The target was a ParB/Sulfiredoxin domain-containing protein from Pseudomonadota.

Target sequence: MQTIYTIHAPDSEKLEHVIAEMRERGAPTIRVVDCGDFFMALEGSHRVPAAAVLGITPTLVVLEQDDLVDADSLDWQDYLQAGQQYTAAELAGEVRGHGNCSYSFDKL

Starting binder, a minibinder of 64 residues: SSNNARIQTPDGEWINLAQYVEMLKREAAALRREVEATGSPEDRRRLERLQALIALAEEILREQ

A model of the two together, with the target as the first chain:
Amino acid sequence: MQTIYTIHAPDSEKLEHVIAEMRERGAPTIRVVDCGDFFMALEGSHRVPAAAVLGITPTLVVLEQDDLVDADSLDWQDYLQAGQQYTAAELAGEVRGHGNCSYSFDKL
Amino acid sequence: SSNNARIQTPDGEWINLAQYVEMLKREAAALRREVEATGSPEDRRRLERLQALIALAEEILREQ
């Protein structure tokens, strides 16, 4: 059982829509930072809970701590400066500071 | 329910899909009481969206 933390709580309408799409498309791919005991998700605040509802294991793309990520590739308008790059470690810190949404899966 | 995932509640409890659906139903019941008390069109739309999510999650639970 391993835990994924997400930065945003899911919105009910978006979550319903994402679940419906995922039933057709299968497992989502989610960029994450490995924090040892858990993963900090850089994306998929709706895709991760949708996978949990469907019992589908998400496919993880595990970033290295010093990998650079474009803020514009994330849906984090309230936390990041547009046009900036951040390290994966910095982004994991933002999820940790704001994340109160977590999901666990038997296999990751 | 044989779902391979768990969702953490605000209280820190790890719940399965069946328990998650029951939690959503409690939230919908509370929201319905607010709508009945206030007549808020915004809360009515939120309730409809939550009920749609519950219906889909129940469908998934029945398939498993």

Every structure and binding effect described here was predicted by computation rather than measured.

The first candidate, N4E+E42R, was predicted to associate with the target more readily than the starting design. The binder's loop residue Asn4 had touched the target's Gly55 and hydrogen-bonded to Thr57 and Asp106, whereas Glu4 put a negative charge near Asp106. Position 42, in the binder's second helix, had no lasting target contact as either residue. The binder's Arg6 gained contacts with the target's Ala52, Gly55 and Ser104, while its Ala5 lost Ala52 and Phe105. These changes did not clearly explain the gain, but both edits were carried forward.

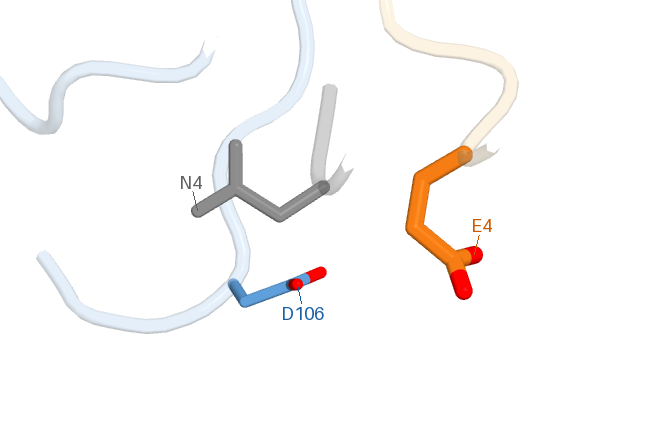
N4E near the target's Asp106, with the old binder laid onto the new pose; in close-ups, old side chains are gray, new ones orange and target residues blue. In every panel, a dashed line is a polar contact in that particular model; the description keeps to bonds found in a majority of the models.

I7L+Q8H was expected to weaken the complex greatly relative to the best design so far, and was discarded. In the binder's first strand, Ile7 had rested against the target's Tyr103, and Gln8 had hydrogen-bonded to Ser102, partly backbone to backbone. The candidate could not be placed reliably on the target. Either edit may have disturbed this strand pairing.

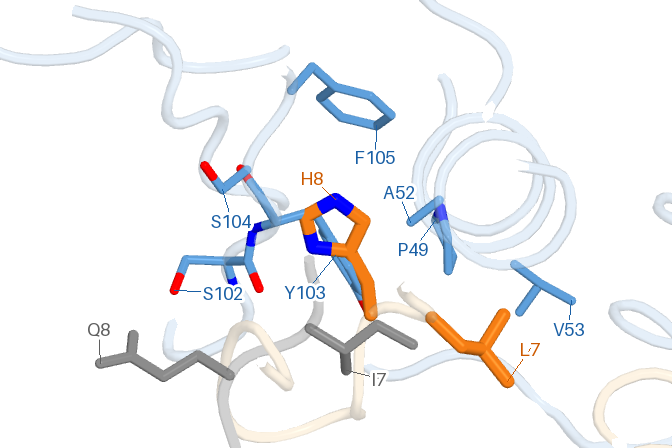
I7L+Q8H laid onto the earlier pose, near the target's Val53, Ser102 and Tyr103.

The sequence containing A5N bound the target more tightly in the prediction, and became the best design so far. The binder's loop residue Ala5 had only grazed the target's Ser104. Asn5 hydrogen-bonded to the backbone of the target's Ala51 and Ile56 and lay against Ala52, Gly55 and Phe105. The binder's Asn3 also regained backbone bonds to the target's Ala52 and Val53, although Arg6 lost its recent contacts. A short amide, able to donate and accept hydrogen bonds, probably suited this exposed backbone.

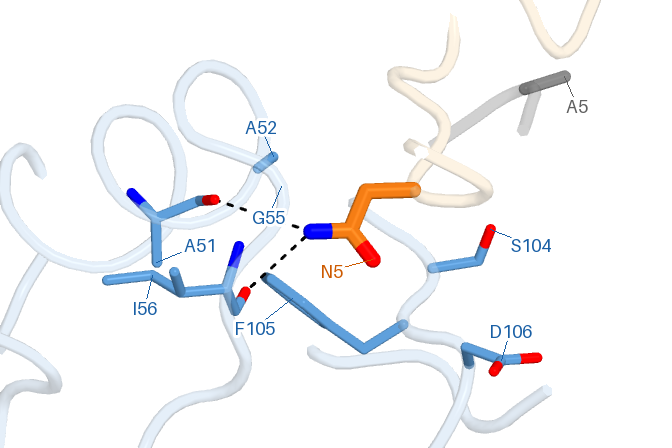
A5N among the target's Ala51, Ala52, Gly55, Ile56 and Phe105, with the old binder laid onto the new pose.

With N3F+R49Y, the binder's modelled hold on the target loosened sharply, and neither edit was kept. Phe3 made no stable contact where the binder's Asn3 had bonded to the backbone of the target's Ala52 and Val53. In the binder's second helix, Tyr49 still touched the target's Glu13 but lacked the salt bridge of Arg49. Either polar loss could have been responsible.

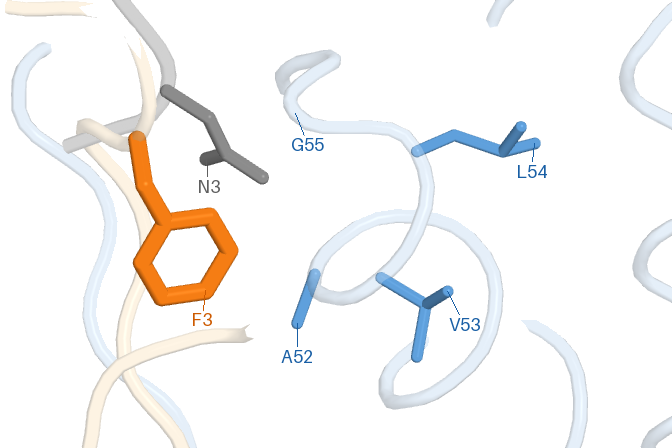
N3F beside the target's Ala52, Val53, Leu54 and Gly55.

I60V left the binder's predicted potency about equal to that of the best design so far, and was not adopted. In the binder's second helix, Val60 met the target's Arg23, Val53 and Leu54, just as Ile60 had. The slightly smaller branched side chain apparently covered this patch adequately.

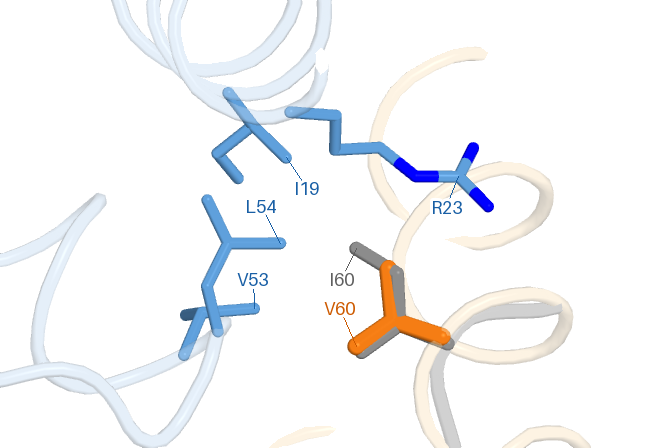
I60V near the target's Ile19, Arg23, Val53 and Leu54.

The W14N candidate was computed to associate less readily, so Trp14 stayed. From the binder's second strand, its broad ring had covered the target's Thr3, Ser102, Tyr103 and Ser104, whereas Asn14 merely brushed Ser102. The loss of that surface plausibly accounted for the decline.

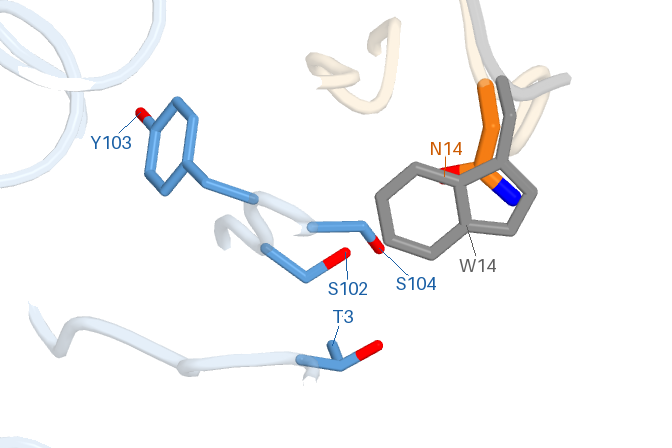
W14N beside the target's Thr3, Ser102, Tyr103 and Ser104.

N3D+E63A was expected to destabilize the complex severely and was dropped. No dependable binding mode emerged, but the earlier contacts suggested two causes. Unlike the binder's Asn3, aspartate would have no side-chain donor for the backbone carbonyls of the target's Ala52 and Val53. Alanine could not reproduce the salt bridge from Glu63, late in the binder's second helix, to the target's Arg23.

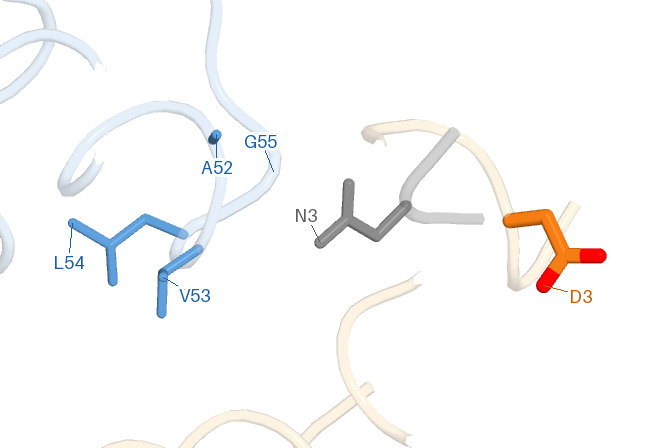
N3D laid onto the earlier pose, beside the target's Ala52, Val53, Leu54 and Gly55.

The sequence containing E59K+E63D was predicted to bind far more loosely and was set aside. Both glutamates, a turn apart in the binder's second helix, had formed salt bridges with the target's Arg23. The candidate's placement was uncertain, but lysine may have repelled that arginine, and the shorter aspartate may have fallen short of it.

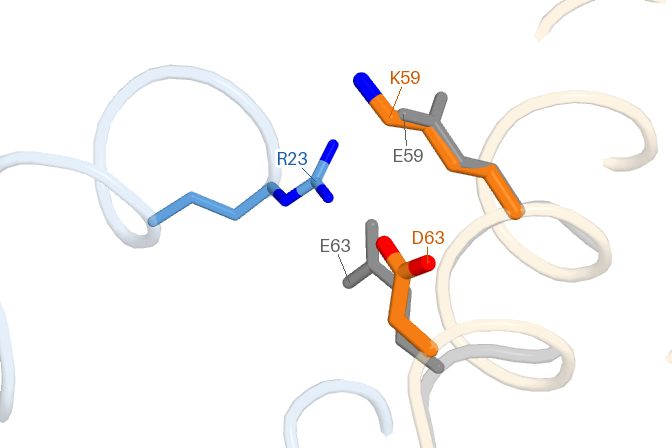
E59K+E63D laid onto the earlier pose, near the target's Arg23.

With N5H+L17W, the computed hold also slackened greatly, and the best design so far stood. The binder's Asn5 had fitted against the target's backbone, and Leu17, in its first helix, had touched the target's Val53. Both replacements were bulkier and could have crowded the interface, though no trustworthy arrangement was obtained to show this.

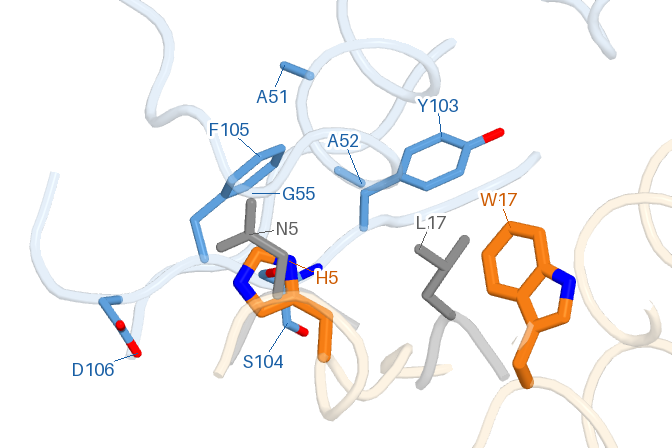
N5H+L17W near the target's Ala51, Ala52, Gly55 and Phe105.

N3A+E59I made the binder much less potent in the prediction and was rejected. The binder's Ala3 lost the contacts of Asn3, and Ile59 only skimmed the target's Arg23, with no salt bridge. The binder's Glu4 also lost contact with the target's Asp106, and Asn5 its bonds to Ala51 and Ile56. This suggested that the loop's contacts depended on one another, although the effects of the two edits could not be separated.

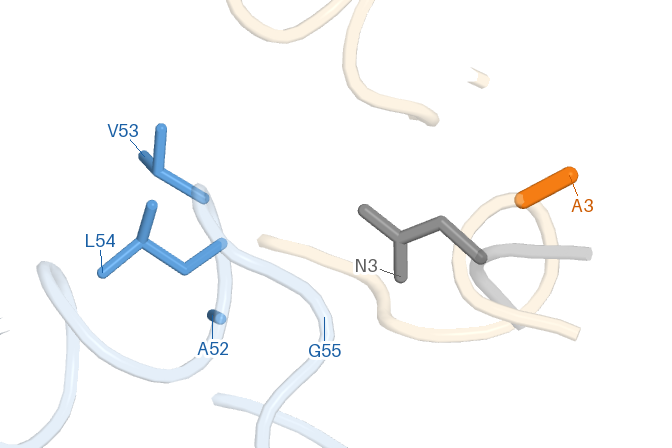
N3A beside the target's Ala52, Val53, Leu54 and Gly55.

The R45A+I60Y candidate was predicted to associate far less readily and was not retained. In the binder's second helix, Arg45 had made only glancing contact with the target's Glu13, while Ile60 had nestled against Arg23, Val53 and Leu54. A tyrosine ring may have been too large for a site that accepted valine, but the complex was too uncertain to confirm this or to exclude a role for Arg45.

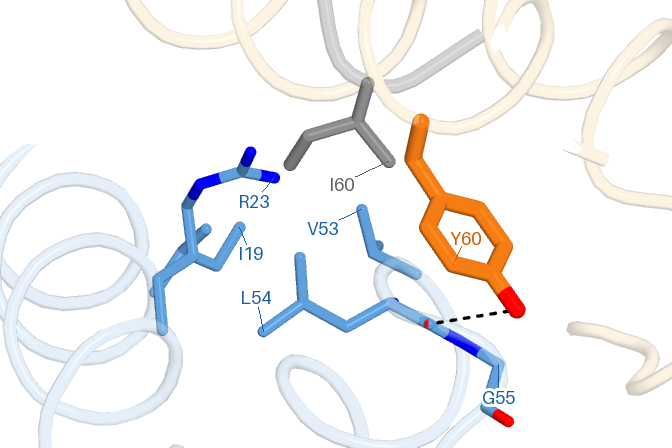
I60Y near the target's Ile19, Arg23, Val53 and Leu54.

Q8H+E63W was expected to weaken the complex substantially and was abandoned. The binder's Gln8 had bonded to the target's Ser102, and its Glu63 to Arg23; the candidate found no convincing position. Tryptophan removed the charge needed for a salt bridge, while histidine may have fitted the strand edge poorly. Neither was tested alone.

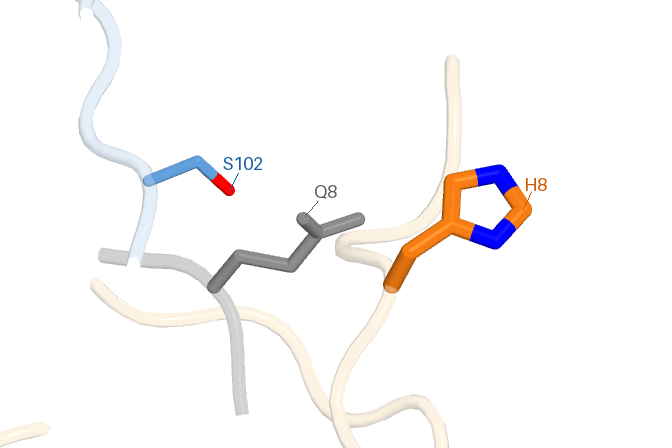
Q8H laid onto the earlier pose, beside the target's Ser102.

The sequence containing I7F+A57M was modelled as binding more tightly, and became the best design so far. The binder's Ile7 had met only the target's Tyr103, whereas Phe7 also reached Ala52 and Val53. In the binder's second helix, Met57 touched the target's Val53, which Ala57 had not steadily done. The binder's Asn5 gained a backbone bond to the target's Ala52, while its Tyr20 lost Val53 and its Leu56 lost Ala20 and Arg23. The larger nonpolar side chains probably filled space around the target's Val53, though neither could be credited individually.

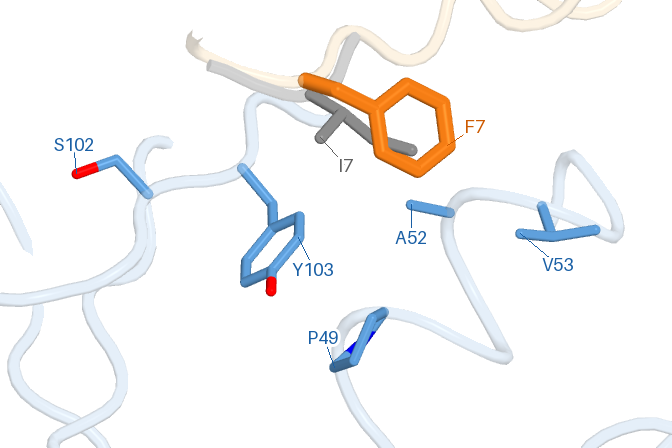
I7F among the target's Pro49, Ala52, Val53, Ser102 and Tyr103.

With N5K+F7I, the predicted hold loosened drastically, so both edits were discarded. The binder's Asn5 had bonded to the backbone of the target's Ala52, Ile56 and Asp106, and Phe7 had spanned Ala52, Val53 and Tyr103. No reliable complex was obtained. Because isoleucine had been tolerated at position 7 earlier, the long, charged lysine was the likelier cause.

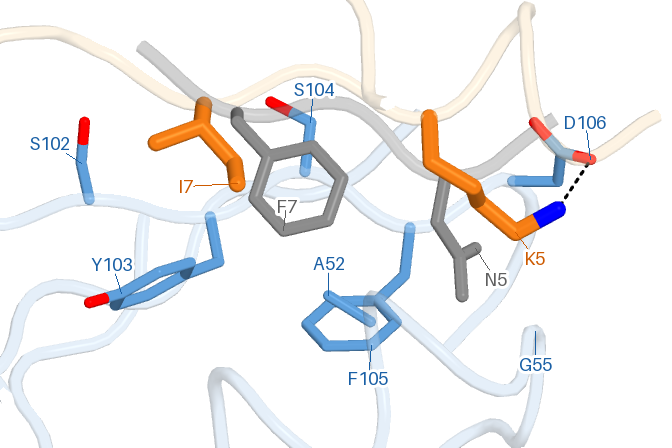
N5K+F7I near the target's Ala52, Gly55, Tyr103, Phe105 and Asp106.

A52K rendered the binder about as potent as the best design so far by computation, and was not carried forward. The binder's own Ala52, in its second helix, had scarcely reached the target's Glu16. Lys52 lay against that glutamate but formed no salt bridge, which may explain why the added contact brought no clear benefit.

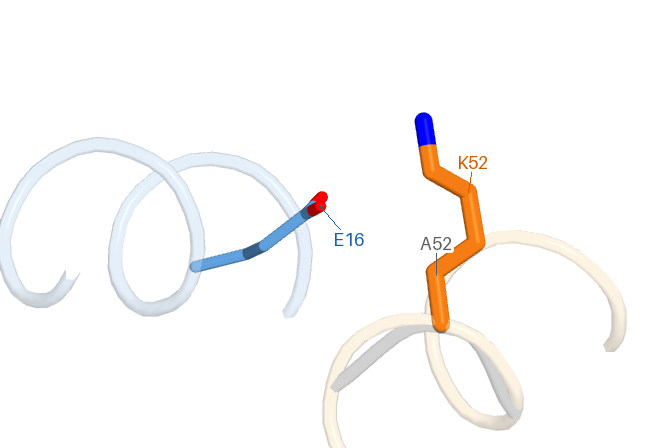
The binder's A52K edit beside the target's Glu16.

The L50I+E59P candidate was predicted to associate much less readily and was not kept. In the binder's second helix, Ile50 lost the faint contact of Leu50 with the target's Ser12, and Pro59 lost the salt bridge to Arg23. The binder shifted, its Asn3 leaving the target's Ala52, Val53 and Gly55 as its Arg6 moved against Ala52, Gly55 and Ser104. Proline, lacking a backbone amide hydrogen, may also have distorted the helix.

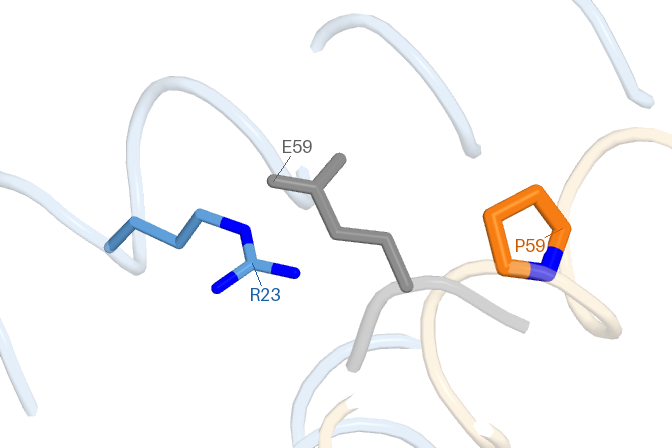
E59P near the target's Arg23.

The best design overall carried N4E+A5N+I7F+E42R+A57M. It was predicted to bind far better than the starting design, with a confidently modelled interface.

Final sequence: SSNENRFQTPDGEWINLAQYVEMLKREAAALRREVEATGSPRDRRRLERLQALIALMEEILREQ

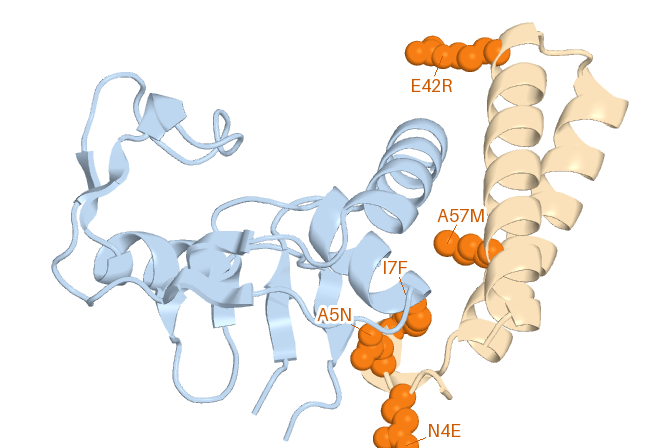
The whole final complex, with the target pale blue, the binder pale orange and the side chains that differ from the start as orange spheres.

Taken together, the predictions favored a binder that combined backbone hydrogen bonds, nonpolar cover and complementary charge. Asparagines at binder positions 3 and 5 suited the target's backbone around Ala52 to Ile56, with Asn5 giving the only gain isolated to a single edit. The binder's Arg6 and Gln8 paired with the target's strand at Ser104 and Ser102, which the large ring of Trp14 also covered. Around the target's Val53, the favored binder residues were hydrophobic: Phe7, Leu17, Met57 and a compact isoleucine or valine at 60. The binder's Leu53 and Leu56 lay along the target's helix from Ser12 to Ile19, flanked by Arg49 opposite the target's Glu13 and by Glu59 and Glu63 opposite its Arg23.

The predictions argued against exchanging Trp14 for a small polar residue. They also disfavored replacing either loop asparagine or Gln8, disrupting the salt bridges, and placing bulky rings at binder positions 17 or 60, although these warnings rested on paired edits whose separate effects remained uncertain.